Interviewer: What stands out at this site on the Hpt domain-containing protein from Ramlibacter?

Designer: An arginine in a loop between helices. In the starting design, an antibody Fv, acidic side chains from both antibody chains surround it. Every structure and every shift in binding we discuss comes from computation, with none of it measured.

Interviewer: The target sequence is: MTQLPPVVPGLDIERGLRQCGGRTPLYQALLRLYLQHSGGFGAELRGALARGDRAAAARMAHTLKGSSAQVGATRIEQLAAELESALRGQARVDDTLAQLAQLEPALSALLAALAPHLAPD

The starting antibody, with each chain numbered sequentially from its first residue, is: VH: QVQLQQSGGGLVQPGGSMKIFCAASGFKIRDALADWVRQSPEKGLEWVAEISPAIVPEETYYAESVKGRFTITRDDSKSRMSLQMNSLRAEDTGIYYCSGFFDLRTYWGQGTTVTVSS VL: DIQLTQTPLSLPVSLGDQASISCRSSQSSPNPYVSKFFHWYLQKPGQSPKLLIYKVSNRESGVPDRFSGSGSGTDFTLKISSVEAEDLGVYFCSQEQDGITFGGGTKLEIK

A model of the two together, with the target as the first chain:
Amino acid sequence: MTQLPPVVPGLDIERGLRQCGGRTPLYQALLRLYLQHSGGFGAELRGALARGDRAAAARMAHTLKGSSAQVGATRIEQLAAELESALRGQARVDDTLAQLAQLEPALSALLAALAPHLAPD
Amino acid sequence: QVQLQQSGGGLVQPGGSMKIFCAASGFKIRDALADWVRQSPEKGLEWVAEISPAIVPEETYYAESVKGRFTITRDDSKSRMSLQMNSLRAEDTGIYYCSGFFDLRTYWGQGTTVTVSS
Amino acid sequence: DIQLTQTPLSLPVSLGDQASISCRSSQSSPNPYVSKFFHWYLQKPGQSPKLLIYKVSNRESGVPDRFSGSGSGTDFTLKISSVEAEDLGVYFCSQEQDGITFGGGTKLEIK
Repeated sequence: MTQLPPVVPGLDIERGLRQCGGRTPLYQALLRLYLQHSGGFGAELRGALARGDRAAAARMAHTLKGSSAQVGATRIEQLAAELESALRGQARVDDTLAQLAQLEPALSALLAALAPHLAPD
Repeated sequence: QVQLQQSGGGLVQPGGSMKIFCAASGFKIRDALADWVRQSPEKGLEWVAEISPAIVPEETYYAESVKGRFTITRDDSKSRMSLQMNSLRAEDTGIYYCSGFFDLRTYWGQGTTVTVSS
Repeated sequence: DIQLTQTPLSLPVSLGDQASISCRSSQSSPNPYVSKFFHWYLQKPGQSPKLLIYKVSNRESGVPDRFSGSGSGTDFTLKISSVEAEDLGVYFCSQEQDGITFGGGTKLEIK
């Protein structure tokens, strides 16, 4: 893809570009990385919780929070931040899985909206 | 305290080479979108080169006037970027500023004078 | 390349005056997502440029509200509502809409 779509639900493109200093190629590279690396988040987080590794789960949520902030995925950023906080605290596994159940559909919808515009090299 | 500190520069003959440096403190240069901008009485402010932040695969960009002669690089262990300048010409004379864009703010170094003269 | 033409080149003022500096680009941005990526800098003698206004009208942190920016398309303006001594220096516009270029500068100086 050589051009960003005019609107992507769940993506604040102006904020993402501002954070990239207005450099469209940089922003497109970040969006491609985001699409490539975020799709497995739910399965990976559940795997970490199933083996009792809350520290790994918290690191995964932290990474998604940071990458979402960078690209302007503000809803995902918020949900990932809440999930990270719960995982580093004493929240029950059931409560963290409920938070994940809110996050996953929002993330999936965003990635599905992005994919047609970020064709592989 | 966030700061960009420049070093290097000075007098060099036409055709010569020189390397100038920009060190970040208070943030990591690898996290910034980093640029070189030069200033001369004849041309004013002129963008020279840019290096992408490390969150993406490294990309470098150059003004046409310096492409093929100048190379921007980054040394993350020293939180420092460099501009290698080869085949220098009189028109490359000026004050060279580094600039970094990080956390929605733009930072500038103090400037380094490069003089290309016989 | 987008060329930026600043006017005036020199702007003599008395302290307390309103000042207005214009910058005109040779063409509108070809990329709609960056059409507002137009900025103003102040350079005081012996110092590096400092960002004043970003994205047409947003003041950088610490910039007084007597500075305002406006414009669209190819025409942009920086205004200072009441000039103070610390405002003296050279003002540059810049664009990041297509490459990176700067205006030639406007020297704000005392009459």

What does heavy-chain Pro57Ser do, in CDR-H2?

Designer: It is predicted to diminish binding sharply. The proline only grazes the target's Leu33, yet with serine there is no reliable model of the complex. Proline restricts the backbone, so it may be holding the loop in shape.

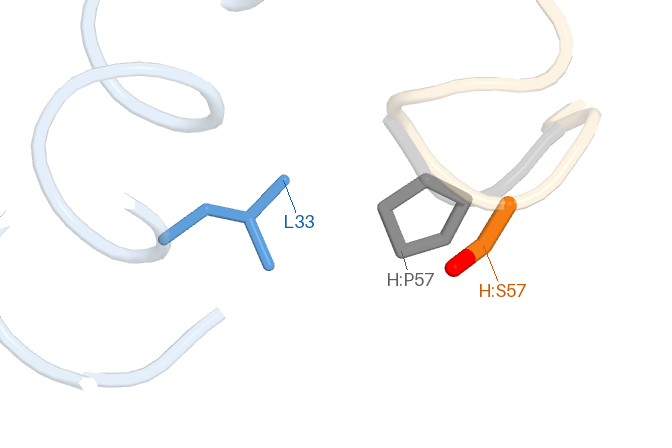
Heavy-chain Pro57Ser near target Leu33, with the old side chain gray, the new one orange and target residues blue. Dashes in these pictures mark polar contacts in a single prediction; a bond that most other predictions lack is treated as absent in the text.

Interviewer: And next door, heavy-chain Val56Leu?

Designer: This mutant is also predicted to diminish binding greatly. Valine nestles among the target's Leu26, Ala29, Leu30 and Leu33, a hydrophobic patch on a helix. The leucine version finds no convincing placement, perhaps because its longer, differently branched side chain doesn't fit.

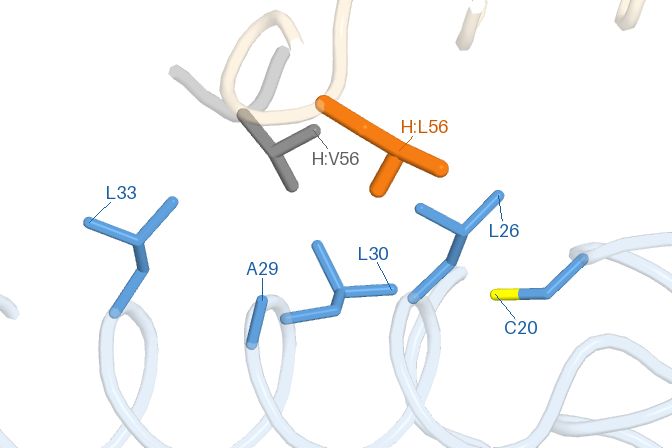
Heavy-chain Val56Leu with target Leu26, Ala29, Leu30 and Leu33.

Interviewer: What about heavy-chain Val56Thr?

Designer: Again the substitution is predicted to diminish binding severely, leaving the arrangement of the complex uncertain. Threonine has nearly valine's shape but brings a hydroxyl to that oily patch. Taken with the leucine result, this suggests the position needs both compactness and nonpolar character.

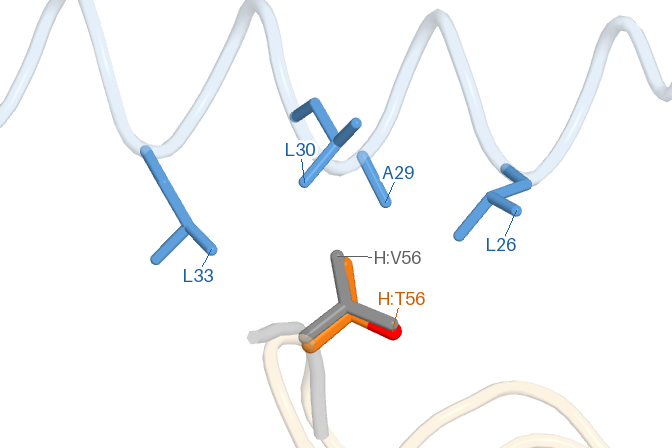
Heavy-chain Val56Thr with target Leu26, Ala29, Leu30 and Leu33.

Interviewer: How does light-chain Ile100Ser fare, in CDR-L3?

Designer: It is predicted to boost binding. Isoleucine only brushes the target's Arg23, that loop arginine, whereas serine hydrogen-bonds to it, and a small hydroxyl plausibly suits the charged group better. Light-chain Glu96 also settles against target Gly22 and Arg23, and light-chain Lys36 gains a salt bridge to target Glu14. Heavy-chain Glu50 fits less snugly against the arginine, and light-chain Phe37 leaves target Gly21. This mutant becomes the parent sequence.

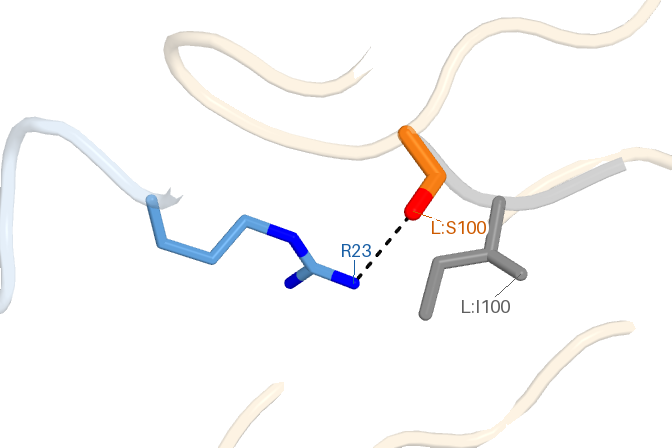
Light-chain Ile100Ser beside target Arg23.

Interviewer: Then light-chain Gly99His?

Designer: That one is predicted to boost binding further, and it joins the parent sequence. Histidine, like glycine, hardly meets the target's Arg23, so its own contacts don't explain the gain. Neighboring light-chain Asp98 now rests against target Pro25, which hints at a small repositioning of the loop.

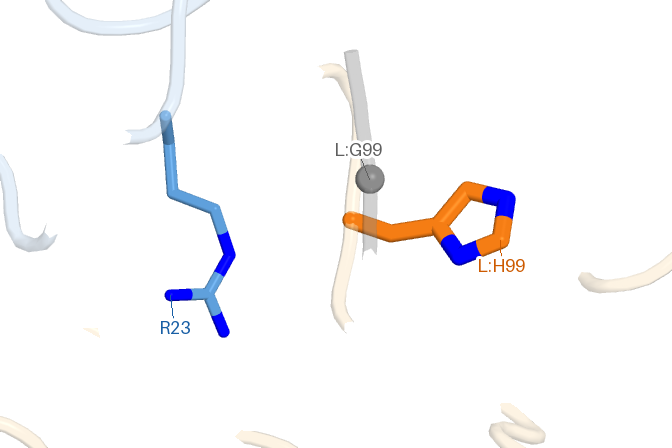
Light-chain Gly99His near target Arg23.

Interviewer: What happens with light-chain Gln97His, in the same loop?

Designer: Predicted binding is essentially unchanged. Either residue makes a backbone-to-backbone hydrogen bond with the target's Thr24, which needs no particular side chain. Light-chain Asp98 adds hydrogen bonds to target Thr2 and Thr24 without evident benefit, and the parent sequence stays as it is.

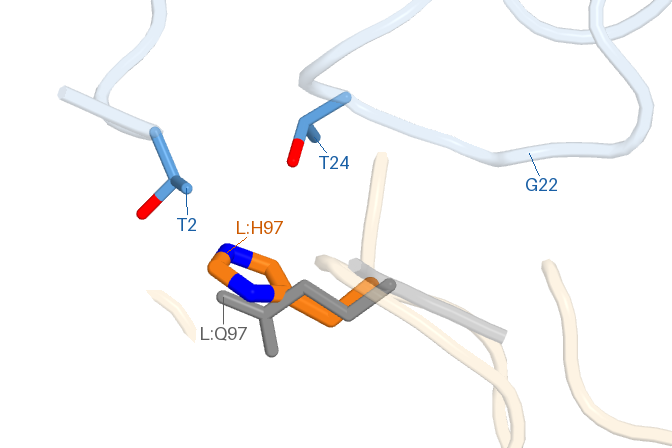
Light-chain Gln97His with target Thr2, Gly22 and Thr24.

Interviewer: What of heavy-chain Phe101Pro, in CDR-H3?

Designer: It is predicted to diminish binding drastically. The phenylalanine lies against the target's Cys20 and Gly21, where glycine's lack of a side chain lets a ring come close. With proline, no trustworthy complex emerges. It probably both removes that broad surface and constrains the loop differently.

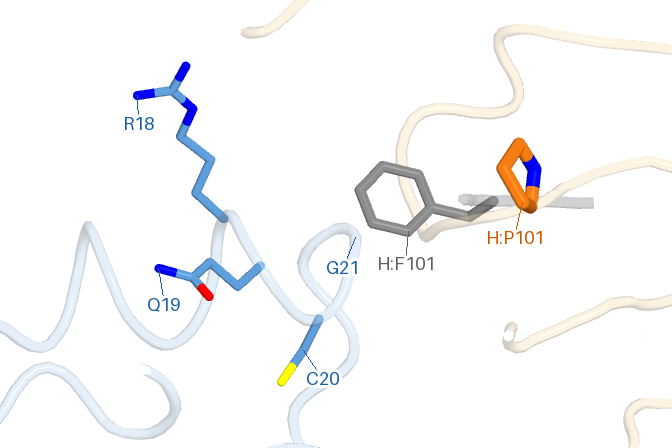
Heavy-chain Phe101Pro, laid onto the parent's pose, with target Arg18, Gln19, Cys20 and Gly21.

Interviewer: Suppose heavy-chain Pro57Phe and Leu104Ala come together with light-chain Ser100Val?

Designer: Together they are predicted to diminish binding steeply, and the antibody has no dependable placement. In the parent sequence, the proline touches target Leu33, the leucine lies along target Arg18 and Gln19, and the serine hydrogen-bonds to target Arg23. A freer backbone, a shorter side chain and a missing hydroxyl could each hurt, but this mutant can't separate them.

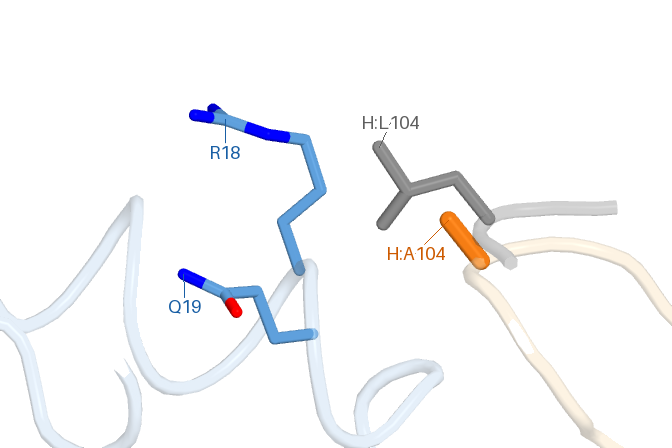
Heavy-chain Leu104Ala with target Arg18 and Gln19.

Interviewer: And light-chain Pro30Tyr, Tyr33Asn and Asp98Leu as a set?

Designer: The set is predicted to diminish binding by a wide margin. Beforehand, the proline meets target Gln3, the tyrosine covers target Ile13 and Glu14, and the aspartate sits against target Pro25. Afterward, the model is too uncertain to read contacts from. Losing the aromatic cover on the isoleucine is one plausible cause, though no substitution is isolated.

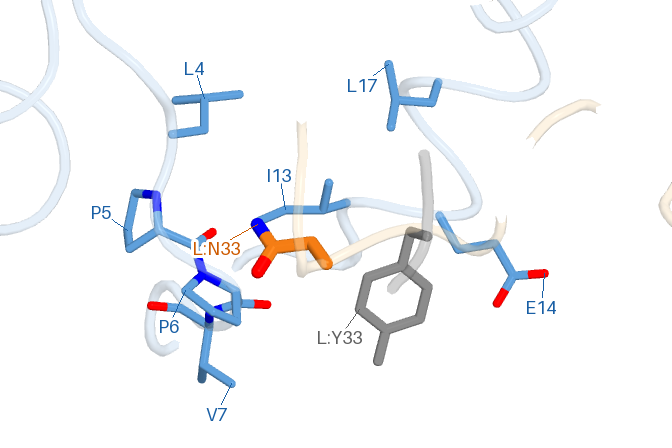
Light-chain Tyr33Asn, laid onto the parent's pose, with target residues including Pro6, Ile13, Glu14 and Leu17.

Interviewer: How about light-chain Phe37Met, in CDR-L1?

Designer: Methionine there is predicted to diminish binding. The ring spans the target's Leu17, Arg18 and Gly22, while methionine keeps only the glycine. The salt bridge from light-chain Lys36 to target Glu14 disappears too. A flexible hydrophobic chain seems a poor replacement for a flat, rigid face.

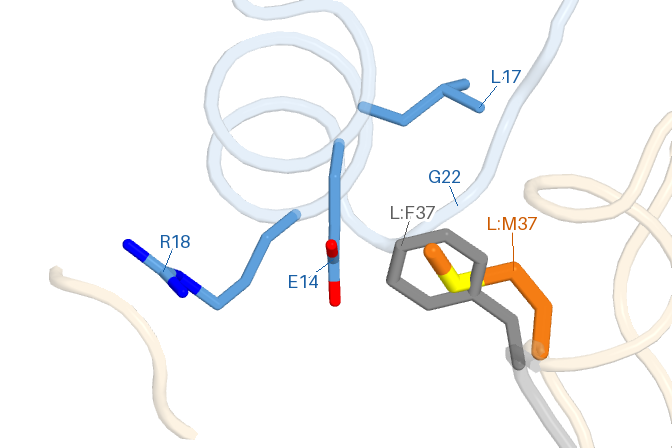
Light-chain Phe37Met with target Glu14, Leu17, Arg18 and Gly22.

Interviewer: Staying in that loop, what does light-chain Pro32Tyr do?

Designer: It is predicted to diminish binding heavily. Proline skims the target's Pro6, and tyrosine makes no lasting contact. Light-chain Glu96 loses its salt bridge to target Arg23 and its contact with Gly22, and heavy-chain Val56 slips off target Leu33. New contacts, such as light-chain Tyr33 with target Leu17, don't compensate. I infer that reshaping this loop shifts the whole antibody.

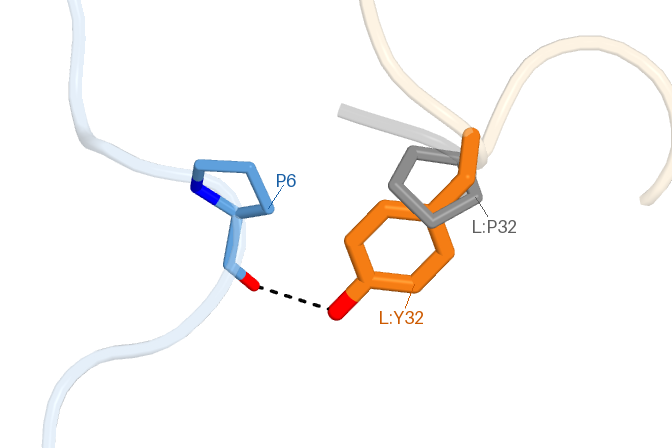
Light-chain Pro32Tyr near target Pro6.

Interviewer: What comes of heavy-chain Glu59Lys with light-chain Phe38Leu and Gln97His?

Designer: The combination is predicted to boost binding, and it becomes the parent sequence. Neither heavy-chain position 59 nor light-chain position 38 holds a steady target contact, before or after. The histidine keeps the backbone bond to target Thr24 and now meets target Met1. Light-chain Asp98 also reaches Met1 and hydrogen-bonds to the backbone of target Thr2, while light-chain Lys36 draws closer to target Glu14. Since Gln97His alone is neutral, the other substitutions probably contribute indirectly, but I can't apportion the credit.

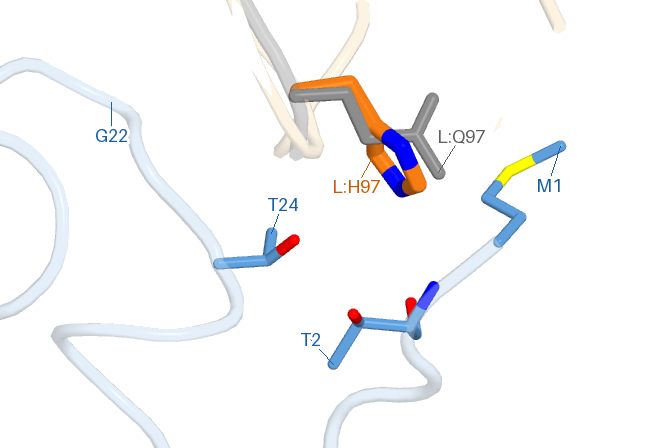
Light-chain Gln97His with target Met1, Thr2, Gly22 and Thr24.

Interviewer: What about heavy-chain Glu50Asn, in CDR-H2?

Designer: It leaves predicted binding about level, so it isn't kept. The glutamate's salt bridge to target Arg23 gives way to a faint touch, while light-chain Phe37 regains target Gly21. The arginine still has heavy-chain Asp35 and light-chain Glu96 as partners, which may make this charge dispensable.

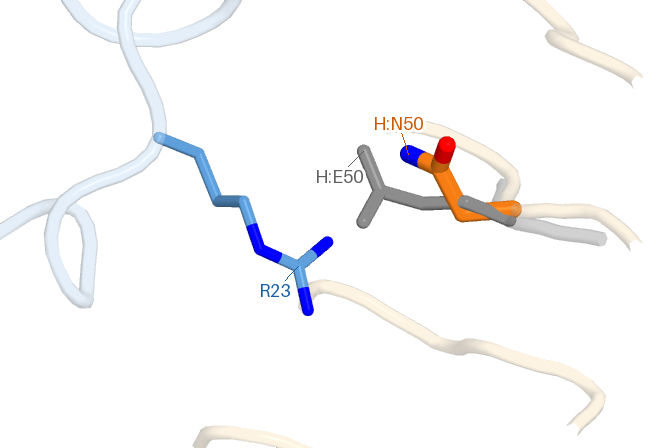
Heavy-chain Glu50Asn beside target Arg23.

Interviewer: And heavy-chain Arg30Lys, Ser52Leu and Glu58Pro together?

Designer: This mutant is predicted to diminish binding. None of the original residues steadily touches the target, and of the replacements only the leucine does, reaching target Leu26. Light-chain Glu96 also lies closer against target Arg23. Those added contacts don't account for the loss, which may come from a change in loop shape.

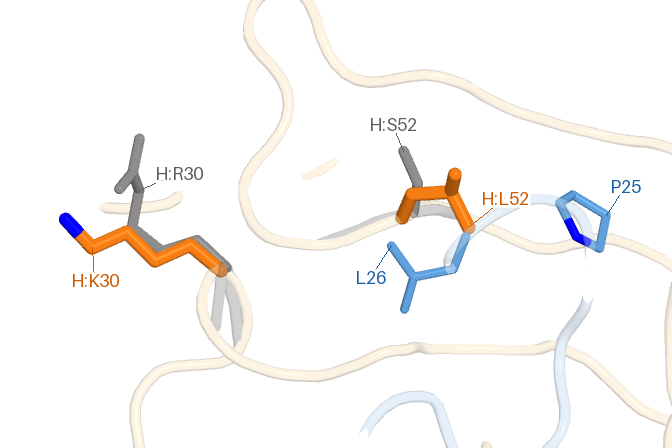
Heavy-chain Ser52Leu and Arg30Lys, with target Pro25 and Leu26.

Interviewer: What if heavy-chain Ser52Leu comes with heavy-chain Glu50Asn and Arg105Asn?

Designer: No appreciable change in binding is predicted, and the parent sequence stands. Leucine again meets target Leu26, the Glu50 salt bridge to target Arg23 goes, and light-chain Glu96 moves against that arginine. Heavy-chain position 105 makes no steady contact either way. The effects may cancel, or each may be small here.

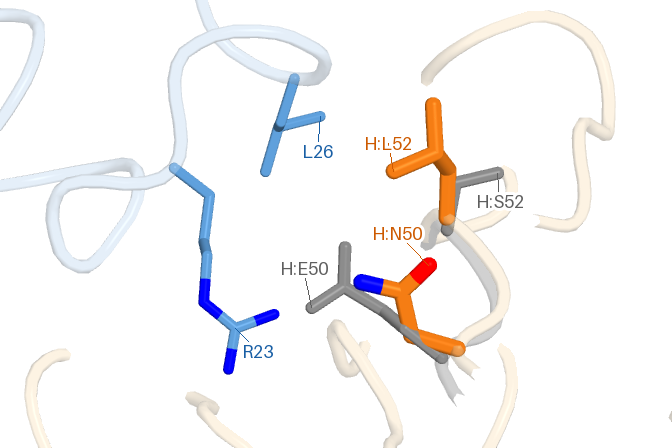
Heavy-chain Glu50Asn and Ser52Leu with target Arg23 and Leu26.

Interviewer: And heavy-chain Ser52Leu by itself?

Designer: Alone, it is predicted to diminish binding. It gains target Leu26, and light-chain Glu96 again closes on target Arg23, but heavy-chain Val56 loses target Leu26, Leu30 and Leu33. The leucine may crowd out a better-placed neighbor. That displacement is absent from both combinations containing it, so its cost seems to depend on context.

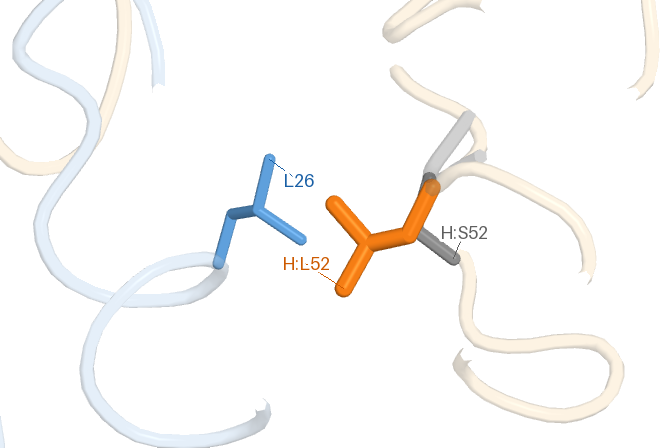
Heavy-chain Ser52Leu beside target Leu26.

Interviewer: What does heavy-chain Glu58Pro do alone?

Designer: It is predicted to diminish binding greatly, with no credible bound arrangement. The glutamate has no steady target contact to lose, so I suspect a proline directly after heavy-chain Pro57 distorts CDR-H2. The contacts don't explain why the earlier combination containing it suffers less.

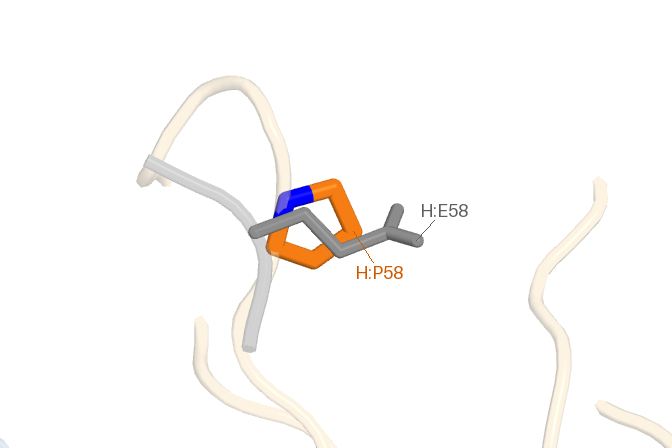
Heavy-chain Glu58Pro, laid onto the parent's pose, with no target residue close enough to draw.

Interviewer: Which design comes out best overall?

Designer: The one carrying heavy-chain Glu59Lys and light-chain Phe38Leu, Gln97His, Gly99His and Ile100Ser. It is predicted to bind far better than the starting antibody, and its modelled interface is confident.

Its sequence is: VH: QVQLQQSGGGLVQPGGSMKIFCAASGFKIRDALADWVRQSPEKGLEWVAEISPAIVPEKTYYAESVKGRFTITRDDSKSRMSLQMNSLRAEDTGIYYCSGFFDLRTYWGQGTTVTVSS VL: DIQLTQTPLSLPVSLGDQASISCRSSQSSPNPYVSKFLHWYLQKPGQSPKLLIYKVSNRESGVPDRFSGSGSGTDFTLKISSVEAEDLGVYFCSQEHDHSTFGGGTKLEIK

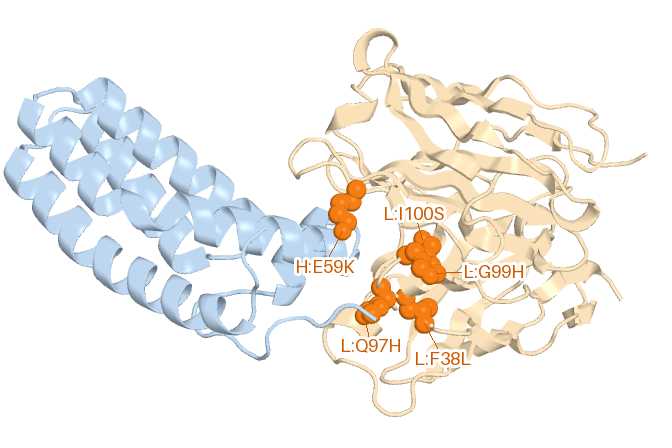
The whole final complex, with the target pale blue, the antibody pale orange and side chains that differ from the start as orange spheres.

Interviewer: So what does this target want from a binder?

Designer: The predictions favor a polar setting for its Arg23, with acidic partners at heavy-chain Asp35 and light-chain Glu96 and a small hydrogen-bonding side chain at light-chain position 100. Heavy-chain Glu50 adds a salt bridge but appears replaceable. Nearby, the backbone of light-chain His97 pairs with target Thr24, and light-chain Asp98 hydrogen-bonds to target Thr2 and Thr24.

The target's patch of Leu26, Ala29, Leu30 and Leu33 favors a compact, nonpolar valine at heavy-chain position 56, with Pro57 beside it. The stretch from target Leu17 to Gly22 favors aromatic rings at light-chain Phe37 and heavy-chain Phe101, and target Glu14 pairs with light-chain Lys36 and Lys55.

The predictions argue against lengthening that valine, making it polar or crowding it from heavy-chain position 52, and against giving up either ring. They also discourage removing the prolines at heavy-chain 57 and light-chain 32, or adding one at heavy-chain 58, where residues that scarcely touch the target seem to position those that do.